# Reading a nanobody interface on a DUF2384 protein

The surface this nanobody covers combines an exposed strand near the target's N-terminus, parts of the helices near both ends of the chain, and a short loop. Greasy patches lie among charged side chains. The target is a DUF2384 domain-containing protein from Microbacteriaceae.

Target sequence: MDVVEYGSWRRAGDEARELTIAQIATRRREVLGVRLVAYIGGEGTTSVVGAWVEGRAVPSADSDARLRTAFHALGILLERWDAVTIQSWFKGMNPLLGDVSPSRFLRERAPEAASDVLVAARFAMIS

Starting nanobody: QVQLQESGGGLVQAGGSLRLSCAASGRTDSIVVVAWFRQTPGKEREFVAAIKLRSDRPLYADSVKGRLTISRGNAKNTVSLQMNVLKPDDTAVYYCAALVDTDEYEAIYWGQGTQVTVSS

Every structure here is computed, and each verdict on binding comes from scoring those models, not from measurement. Numbering runs sequentially along each chain rather than following an antibody scheme.

At the start, the binder's Glu106, Ile108 and Trp110 pair backbone to backbone with target Tyr6, Val4 and Asp2. Its Leu99 rests on target Arg122 and Phe123, while its Lys52 and Arg57 form salt bridges with target Asp116. All substitutions are in the binder, and each variant is compared with the baseline, the best design so far.

## Variant 1

Do Arg54Ser and Glu106Gly hurt binding?

Prediction: No, they help, and this becomes the baseline.

Position 54 in CDR2 has no stable contact either way. In CDR3, Gly106 gives up glutamate's contacts with target Tyr6 and Trp9 and its salt bridge to Arg122. The binder shifts, bringing framework Phe47 onto target Phe123 and Ser127. Glycine's flexibility may permit this fit, though neither substitution is tested alone.

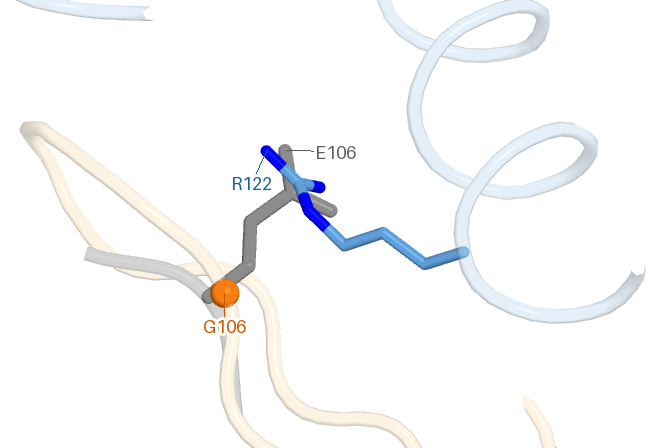
Glu106Gly near target Arg122, with the old side chain gray, the new residue orange and the target blue. Dashes in these pictures mark polar contacts in a single prediction; the description keeps to bonds found in a majority of the models.

## Variant 2

Would Ala35Glu with Tyr105Val count as affinity maturation?

Prediction: No, affinity erodes sharply.

No reliable pose emerges. Ala35 in CDR1 grazes target Phe123, an unwelcoming neighbour for a charge, and valine may be too short to replace Tyr105 against target Arg10.

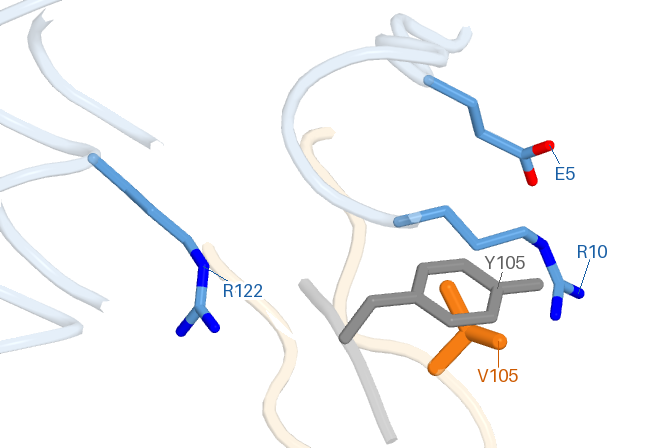
Tyr105Val, overlaid on the earlier pose, with target Glu5, Arg10 and Arg122.

## Variant 3

Is binding worse or better with Val32Thr and Lys52Leu?

Prediction: Worse.

Thr32 keeps valine's contact with target Val119. Leu52 loses lysine's salt bridge to target Asp116 and hydrogen bond to the Leu96 backbone, and only brushes Leu96 and Val119. Such light packing may not repay the lost bonds.

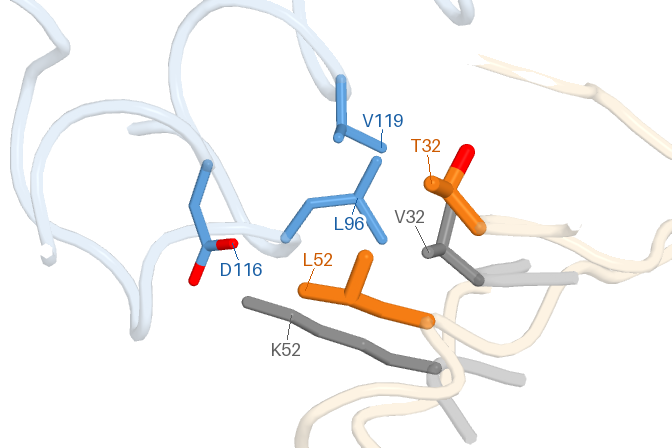
Lys52Leu and Val32Thr with target Leu96, Asp116 and Val119.

## Variant 4

Does a variant with Arg57Lys, Leu99Arg, Ala107Pro and Tyr109Phe bind more tightly than the baseline?

Prediction: No; binding is much weaker.

The model cannot place it confidently. Arginine at 99 would put charge where leucine meets target Phe123, and proline could distort CDR3 beside the target strand. Either is plausible, but four changes share the blame.

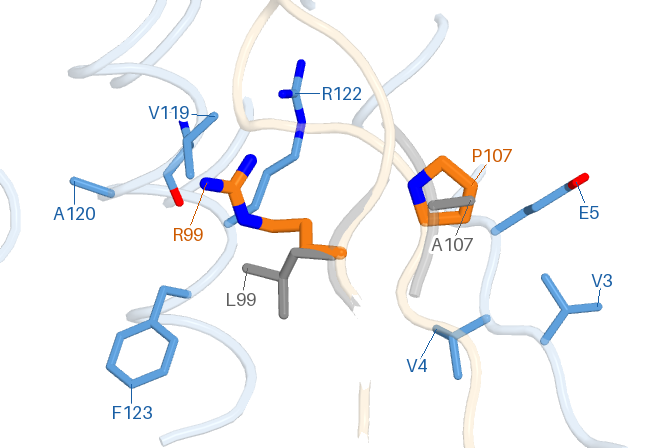
Leu99Arg and Ala107Pro, overlaid on the earlier pose, near target Val3, Val4, Arg122 and Phe123.

## Variant 5

True or false: Tyr105Arg with Gly106Ala costs some binding.

Prediction: True, and the loss is large.

Arg105 abandons tyrosine's contact with target Arg10, perhaps through charge repulsion. Ala106 recovers contacts with target Tyr6 and Trp9, but the pose moves and binder Phe37 leaves target Ile126 and Ser127.

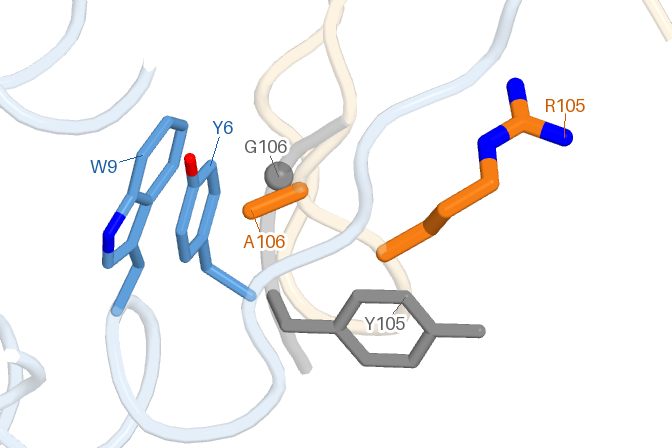
Gly106Ala and Tyr105Arg with target Tyr6 and Trp9, the old binder overlaid on the new pose.

## Variant 6

Where do Leu99Arg and Gly106Glu belong: stronger binder, weaker binder or no change?

Prediction: A much weaker binder.

The pose is again uncertain. Since the starting design accommodates Glu106, suspicion falls more on Arg99, which would bring positive charge near target Arg122 and Phe123.

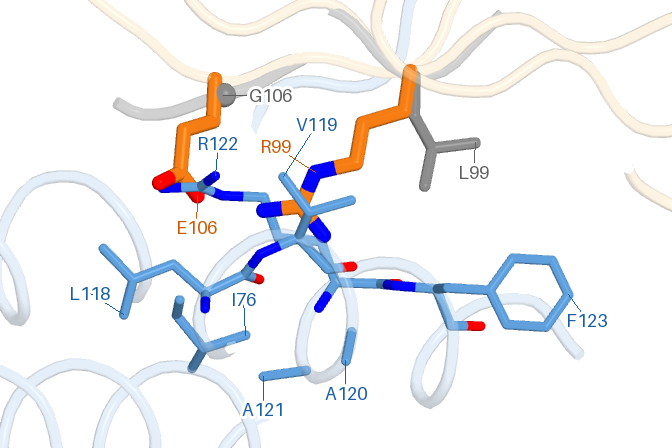
Leu99Arg and Gly106Glu, overlaid on the earlier pose, near target Val119, Arg122 and Phe123.

## Variant 7

Do Leu99Tyr and Gly106Trp hurt binding?

Prediction: Yes, badly.

No dependable pose is found. Two large rings replace a leucine lying on target Phe123 and a glycine with no side chain, so crowding is a reasonable guess.

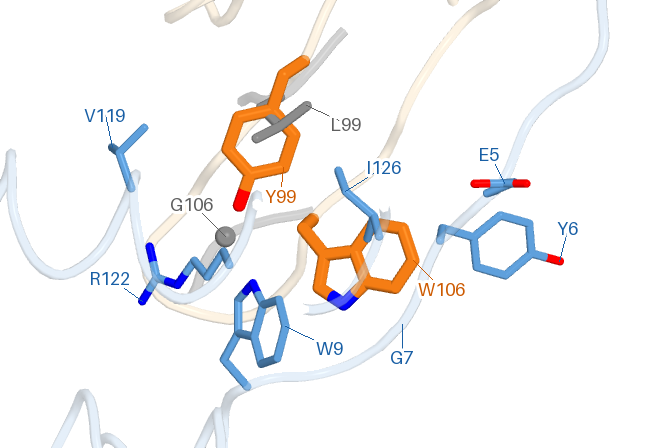
Gly106Trp and Leu99Tyr near target Tyr6, Trp9, Arg122 and Ile126.

## Variant 8

Do Leu59Phe, Tyr105Arg, Gly106Leu and Ala107Gly mature affinity?

Prediction: No, they erode it.

Phe59 in CDR2 adds target Leu96 to leucine's contacts with Pro95 and Phe123, and Leu106 reaches target Val3. However, Arg105 again loses target Arg10, and Gly107 drops a faint contact with the strand. The extra packing apparently fails to compensate.

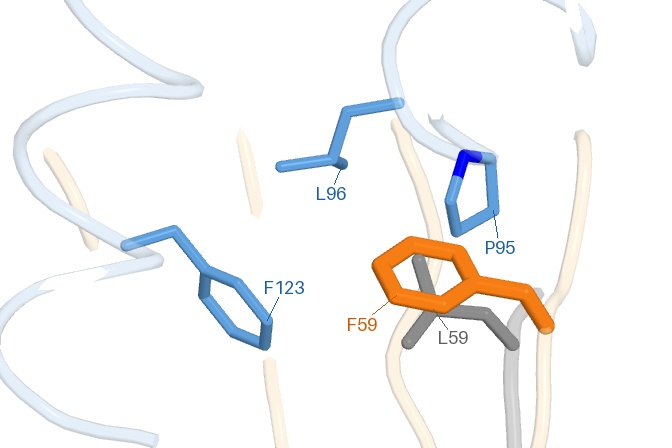
Leu59Phe with target Pro95, Leu96 and Phe123.

## Variant 9

Is binding worse or better with Glu104Gly and Ile108Leu?

Prediction: Better, so both enter the baseline.

Glu104 only skims target Arg10, whereas the Gly104 backbone hydrogen-bonds to target His72 and Arg122. Leu108 keeps the pairing with target Val4 and the packing on Ile126. It releases target Trp9, which binder Leu99 now touches. A more pliable CDR3 may settle better, but the credit is shared.

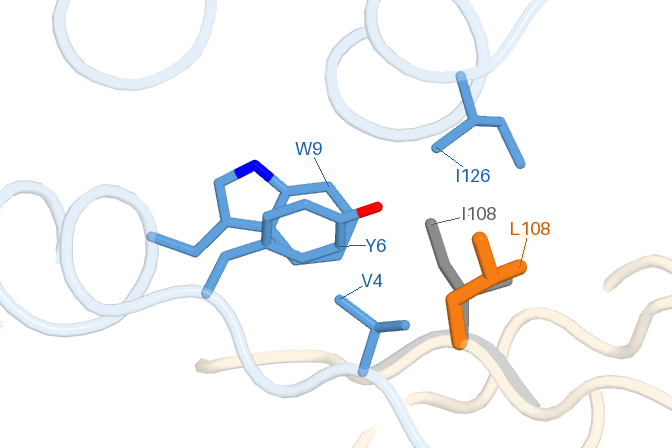
Ile108Leu with target Val4, Tyr6, Trp9 and Ile126.

## Variant 10

Do Val33Ala and Leu108Ile give tighter binding than the baseline?

Prediction: No; it is far weaker.

The binder has no trustworthy placement. Val33 in CDR1 lies on target Phe123, and alanine offers less surface. Earlier baselines dock with Ile108, so that reversal alone seems an incomplete explanation.

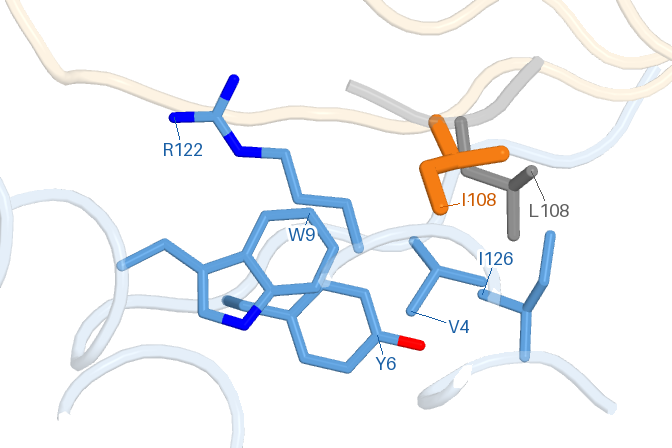
Leu108Ile near target Val4, Trp9 and Ile126.

## Variant 11

True or false: Leu59Met with Gly106Tyr costs binding.

Prediction: True, a great deal.

Tyr106 turns glycine's glancing contacts with target Trp9 and Arg122 into packing and an Arg122 hydrogen bond. Yet the binder shifts: Met59 trades target Pro95 and Phe123 for Asp116 and Val119, and binder Phe37 leaves target Ile126. Local gains may come at the expense of overall fit.

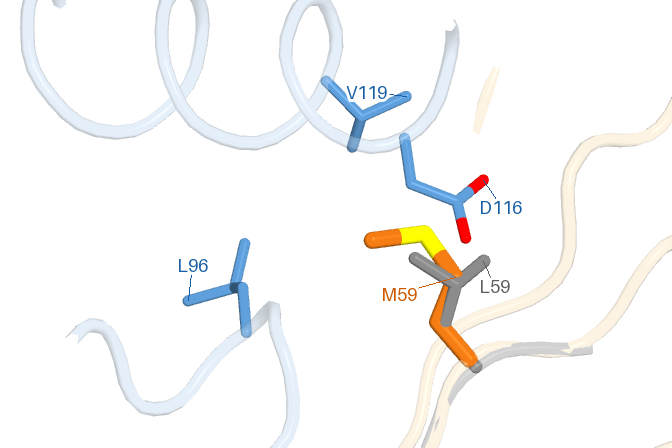
Leu59Met with target Leu96, Asp116 and Val119, the old binder overlaid on the new pose.

## Variant 12

Sort Gly104Ser with Gly106Tyr: stronger, weaker or unchanged?

Prediction: Much weaker.

No convincing pose appears. Both CDR3 glycines gain side chains, which may obstruct the shape that lets position 104 bond to target His72 and Arg122.

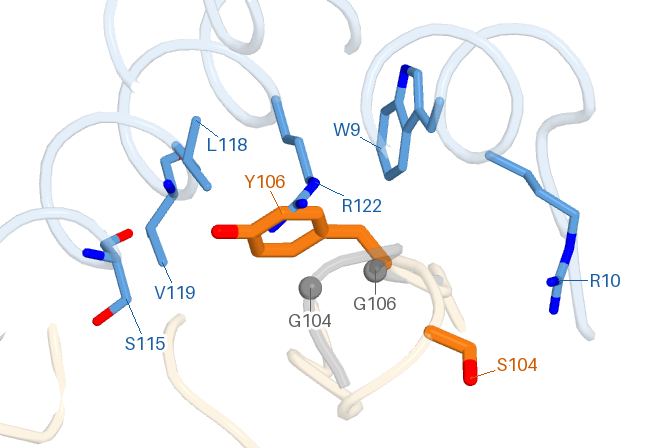
Gly106Tyr and Gly104Ser, overlaid on the earlier pose, near target Trp9, Arg10 and Arg122.

## Variant 13

Do Val33Gly and Ala107Ile hurt binding?

Prediction: Yes, severely.

Gly33 keeps only a trace of valine's contact with target Phe123. Ile107, despite its bulk, merely grazes target Val3 and Val4, much as alanine does. The pose moves, and binder Tyr105 loses a hydrogen bond to target Asp14. Either substitution could drive the shift.

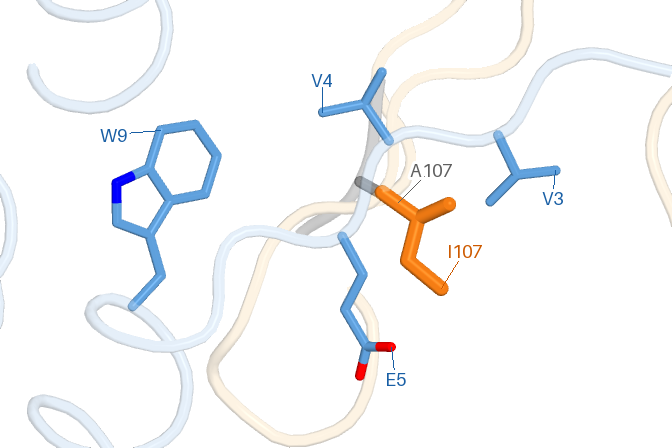
Ala107Ile with target Val3, Val4, Glu5 and Trp9.

## Variant 14

Are Val32Thr, Val33Ile, Ala35Val and Tyr105Pro affinity-maturing?

Prediction: No, affinity falls steeply.

In a shifted pose, Ile33 adds target Val119 and Val35 gains target Phe123, while Thr32 loosens from Val119. Pro105 still touches target Arg10 but lacks the hydrogen bonds Tyr105 makes to target Asp14 and Arg122, a likely contributor.

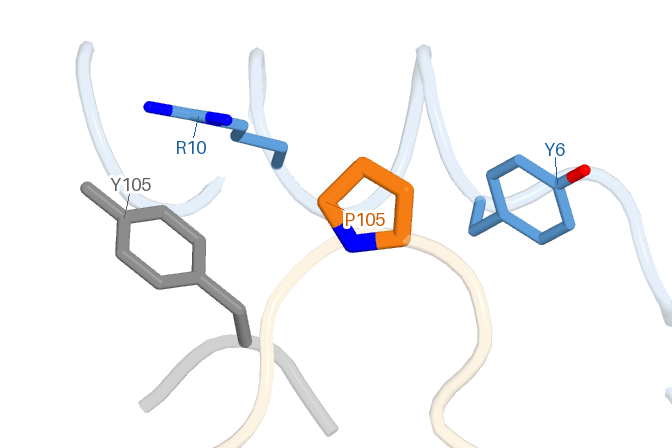
Tyr105Pro with target Tyr6 and Arg10, the old binder overlaid on the new pose.

## Variant 15

Is binding worse or better with Leu108Ile and Tyr109Trp?

Prediction: Worse.

Ile108 retains target Val4 and Ile126 and regains Trp9. Trp109 lies on target Val3 just as tyrosine does. Binder Arg57 leaves target Pro95, but the contacts offer no clear explanation.

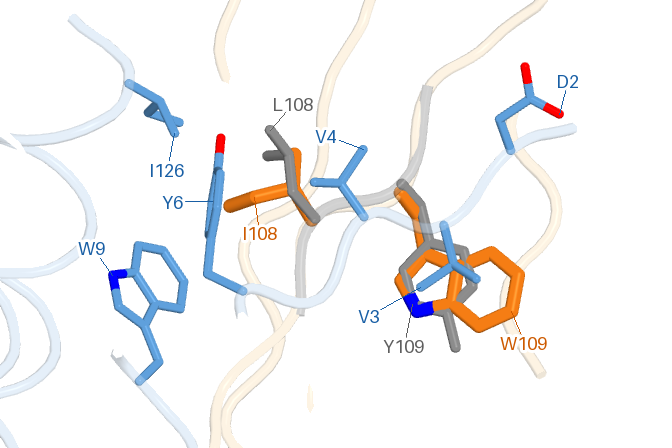
Leu108Ile and Tyr109Trp with target Val3, Val4, Trp9 and Ile126.

## Variant 16

Do Val33Ala and Tyr109Trp bind the target more tightly than the baseline does?

Prediction: No; binding is much weaker.

Both positions keep their target partners, Phe123 and Val3. The losses lie elsewhere: binder Arg57 parts from target Pro95 and Asp99, and binder Tyr105 loses its backbone bond to target Arg122. The effect may be indirect.

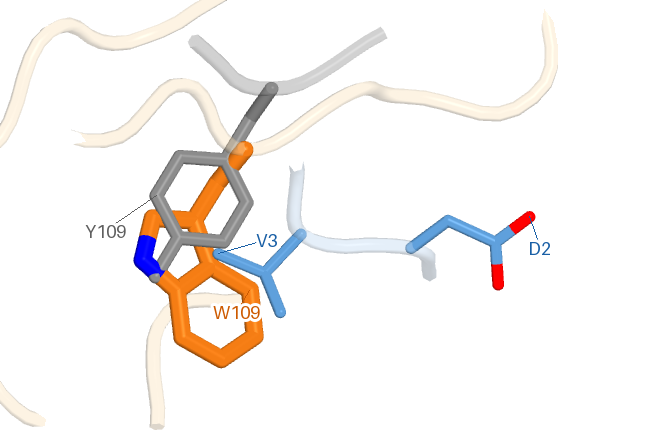
Tyr109Trp with target Asp2 and Val3.

## Variant 17

True or false: Val33Ala with Leu108Val costs binding.

Prediction: True, heavily.

The pose cannot be resolved with confidence. Both side chains shrink, which could thin the packing on target Phe123 and Ile126. Val33Ala keeps appearing in large losses, though never alone.

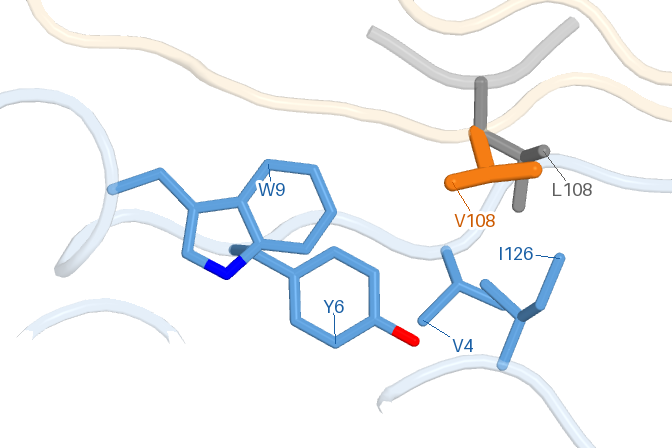
Leu108Val with target Val4, Tyr6, Trp9 and Ile126.

## Variant 18

Which bin takes Val32Thr, Val33Gly, Lys52Leu and Arg57Asn: stronger, weaker or no change?

Prediction: Stronger, and all four are kept.

Thr32 stays on target Val119, while Gly33 only skims Phe123, which binder Ala35 now contacts. Leu52 exchanges lysine's polar bonds for packing on target Leu96, Asp116 and Val119. Asn57 gives up arginine's contacts with target Pro95 and Asp99 but hydrogen-bonds to the Leu96 backbone, and binder Ser54 bonds to target Asp116.

Three of these substitutions appear in earlier losing variants, so context seems decisive. Here Asn57 and Ser54 serve both of Lys52's former polar partners, which may let leucine fit.

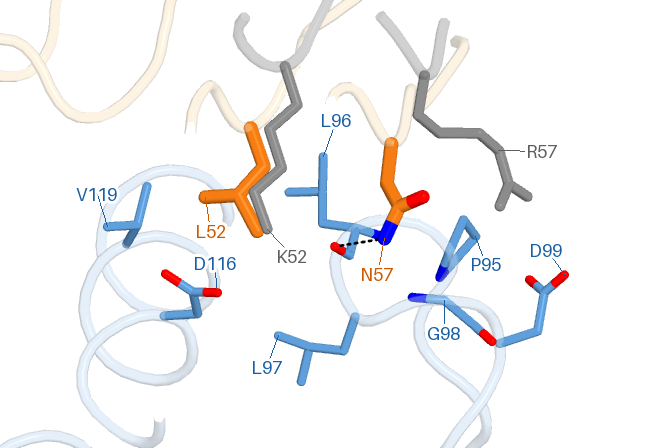
Lys52Leu and Arg57Asn near target Pro95, Leu96, Asp99, Asp116 and Val119.

## What this target wants

Variant 18 is the best design overall, with a confidently modelled interface and predicted binding far better than the start. It carries Val32Thr, Val33Gly, Lys52Leu, Arg54Ser, Arg57Asn, Glu104Gly, Glu106Gly and Ile108Leu.

Final nanobody: QVQLQESGGGLVQAGGSLRLSCAASGRTDSITGVAWFRQTPGKEREFVAAILLSSDNPLYADSVKGRLTISRGNAKNTVSLQMNVLKPDDTAVYYCAALVDTDGYGALYWGQGTQVTVSS

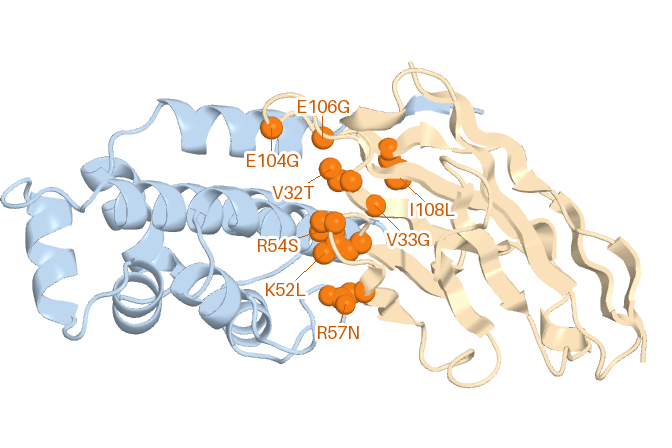
The final complex, target pale blue and binder pale orange, with side chains that differ from the start as orange spheres.

The predictions favor backbone pairing from binder Leu108 and Trp110 to target Val4 and Asp2, with an aromatic Tyr109 over Val3. They favor nonpolar cover for the C-terminal helix: binder Leu99 and a small Ala35 on target Phe123, and binder Phe37 and Leu108 on target Ile126. Binder Tyr105 suits the N-terminal helix, packing on target Arg10 and hydrogen-bonding to Asp14 and Arg17, with glycines on either side of it.

In CDR2, the models favor leucines at 52 and 59 against target Leu96, supported by short polar side chains at 54 and 57 that satisfy target Asp116 and the Leu96 backbone.

They disfavor variants that put charge at binder positions 35 or 99, enlarge 99, replace Tyr105, restore side chains at 104 or 106, or carry alanine at 33. Because every substitution is tested in company, these preferences are inferences about combinations.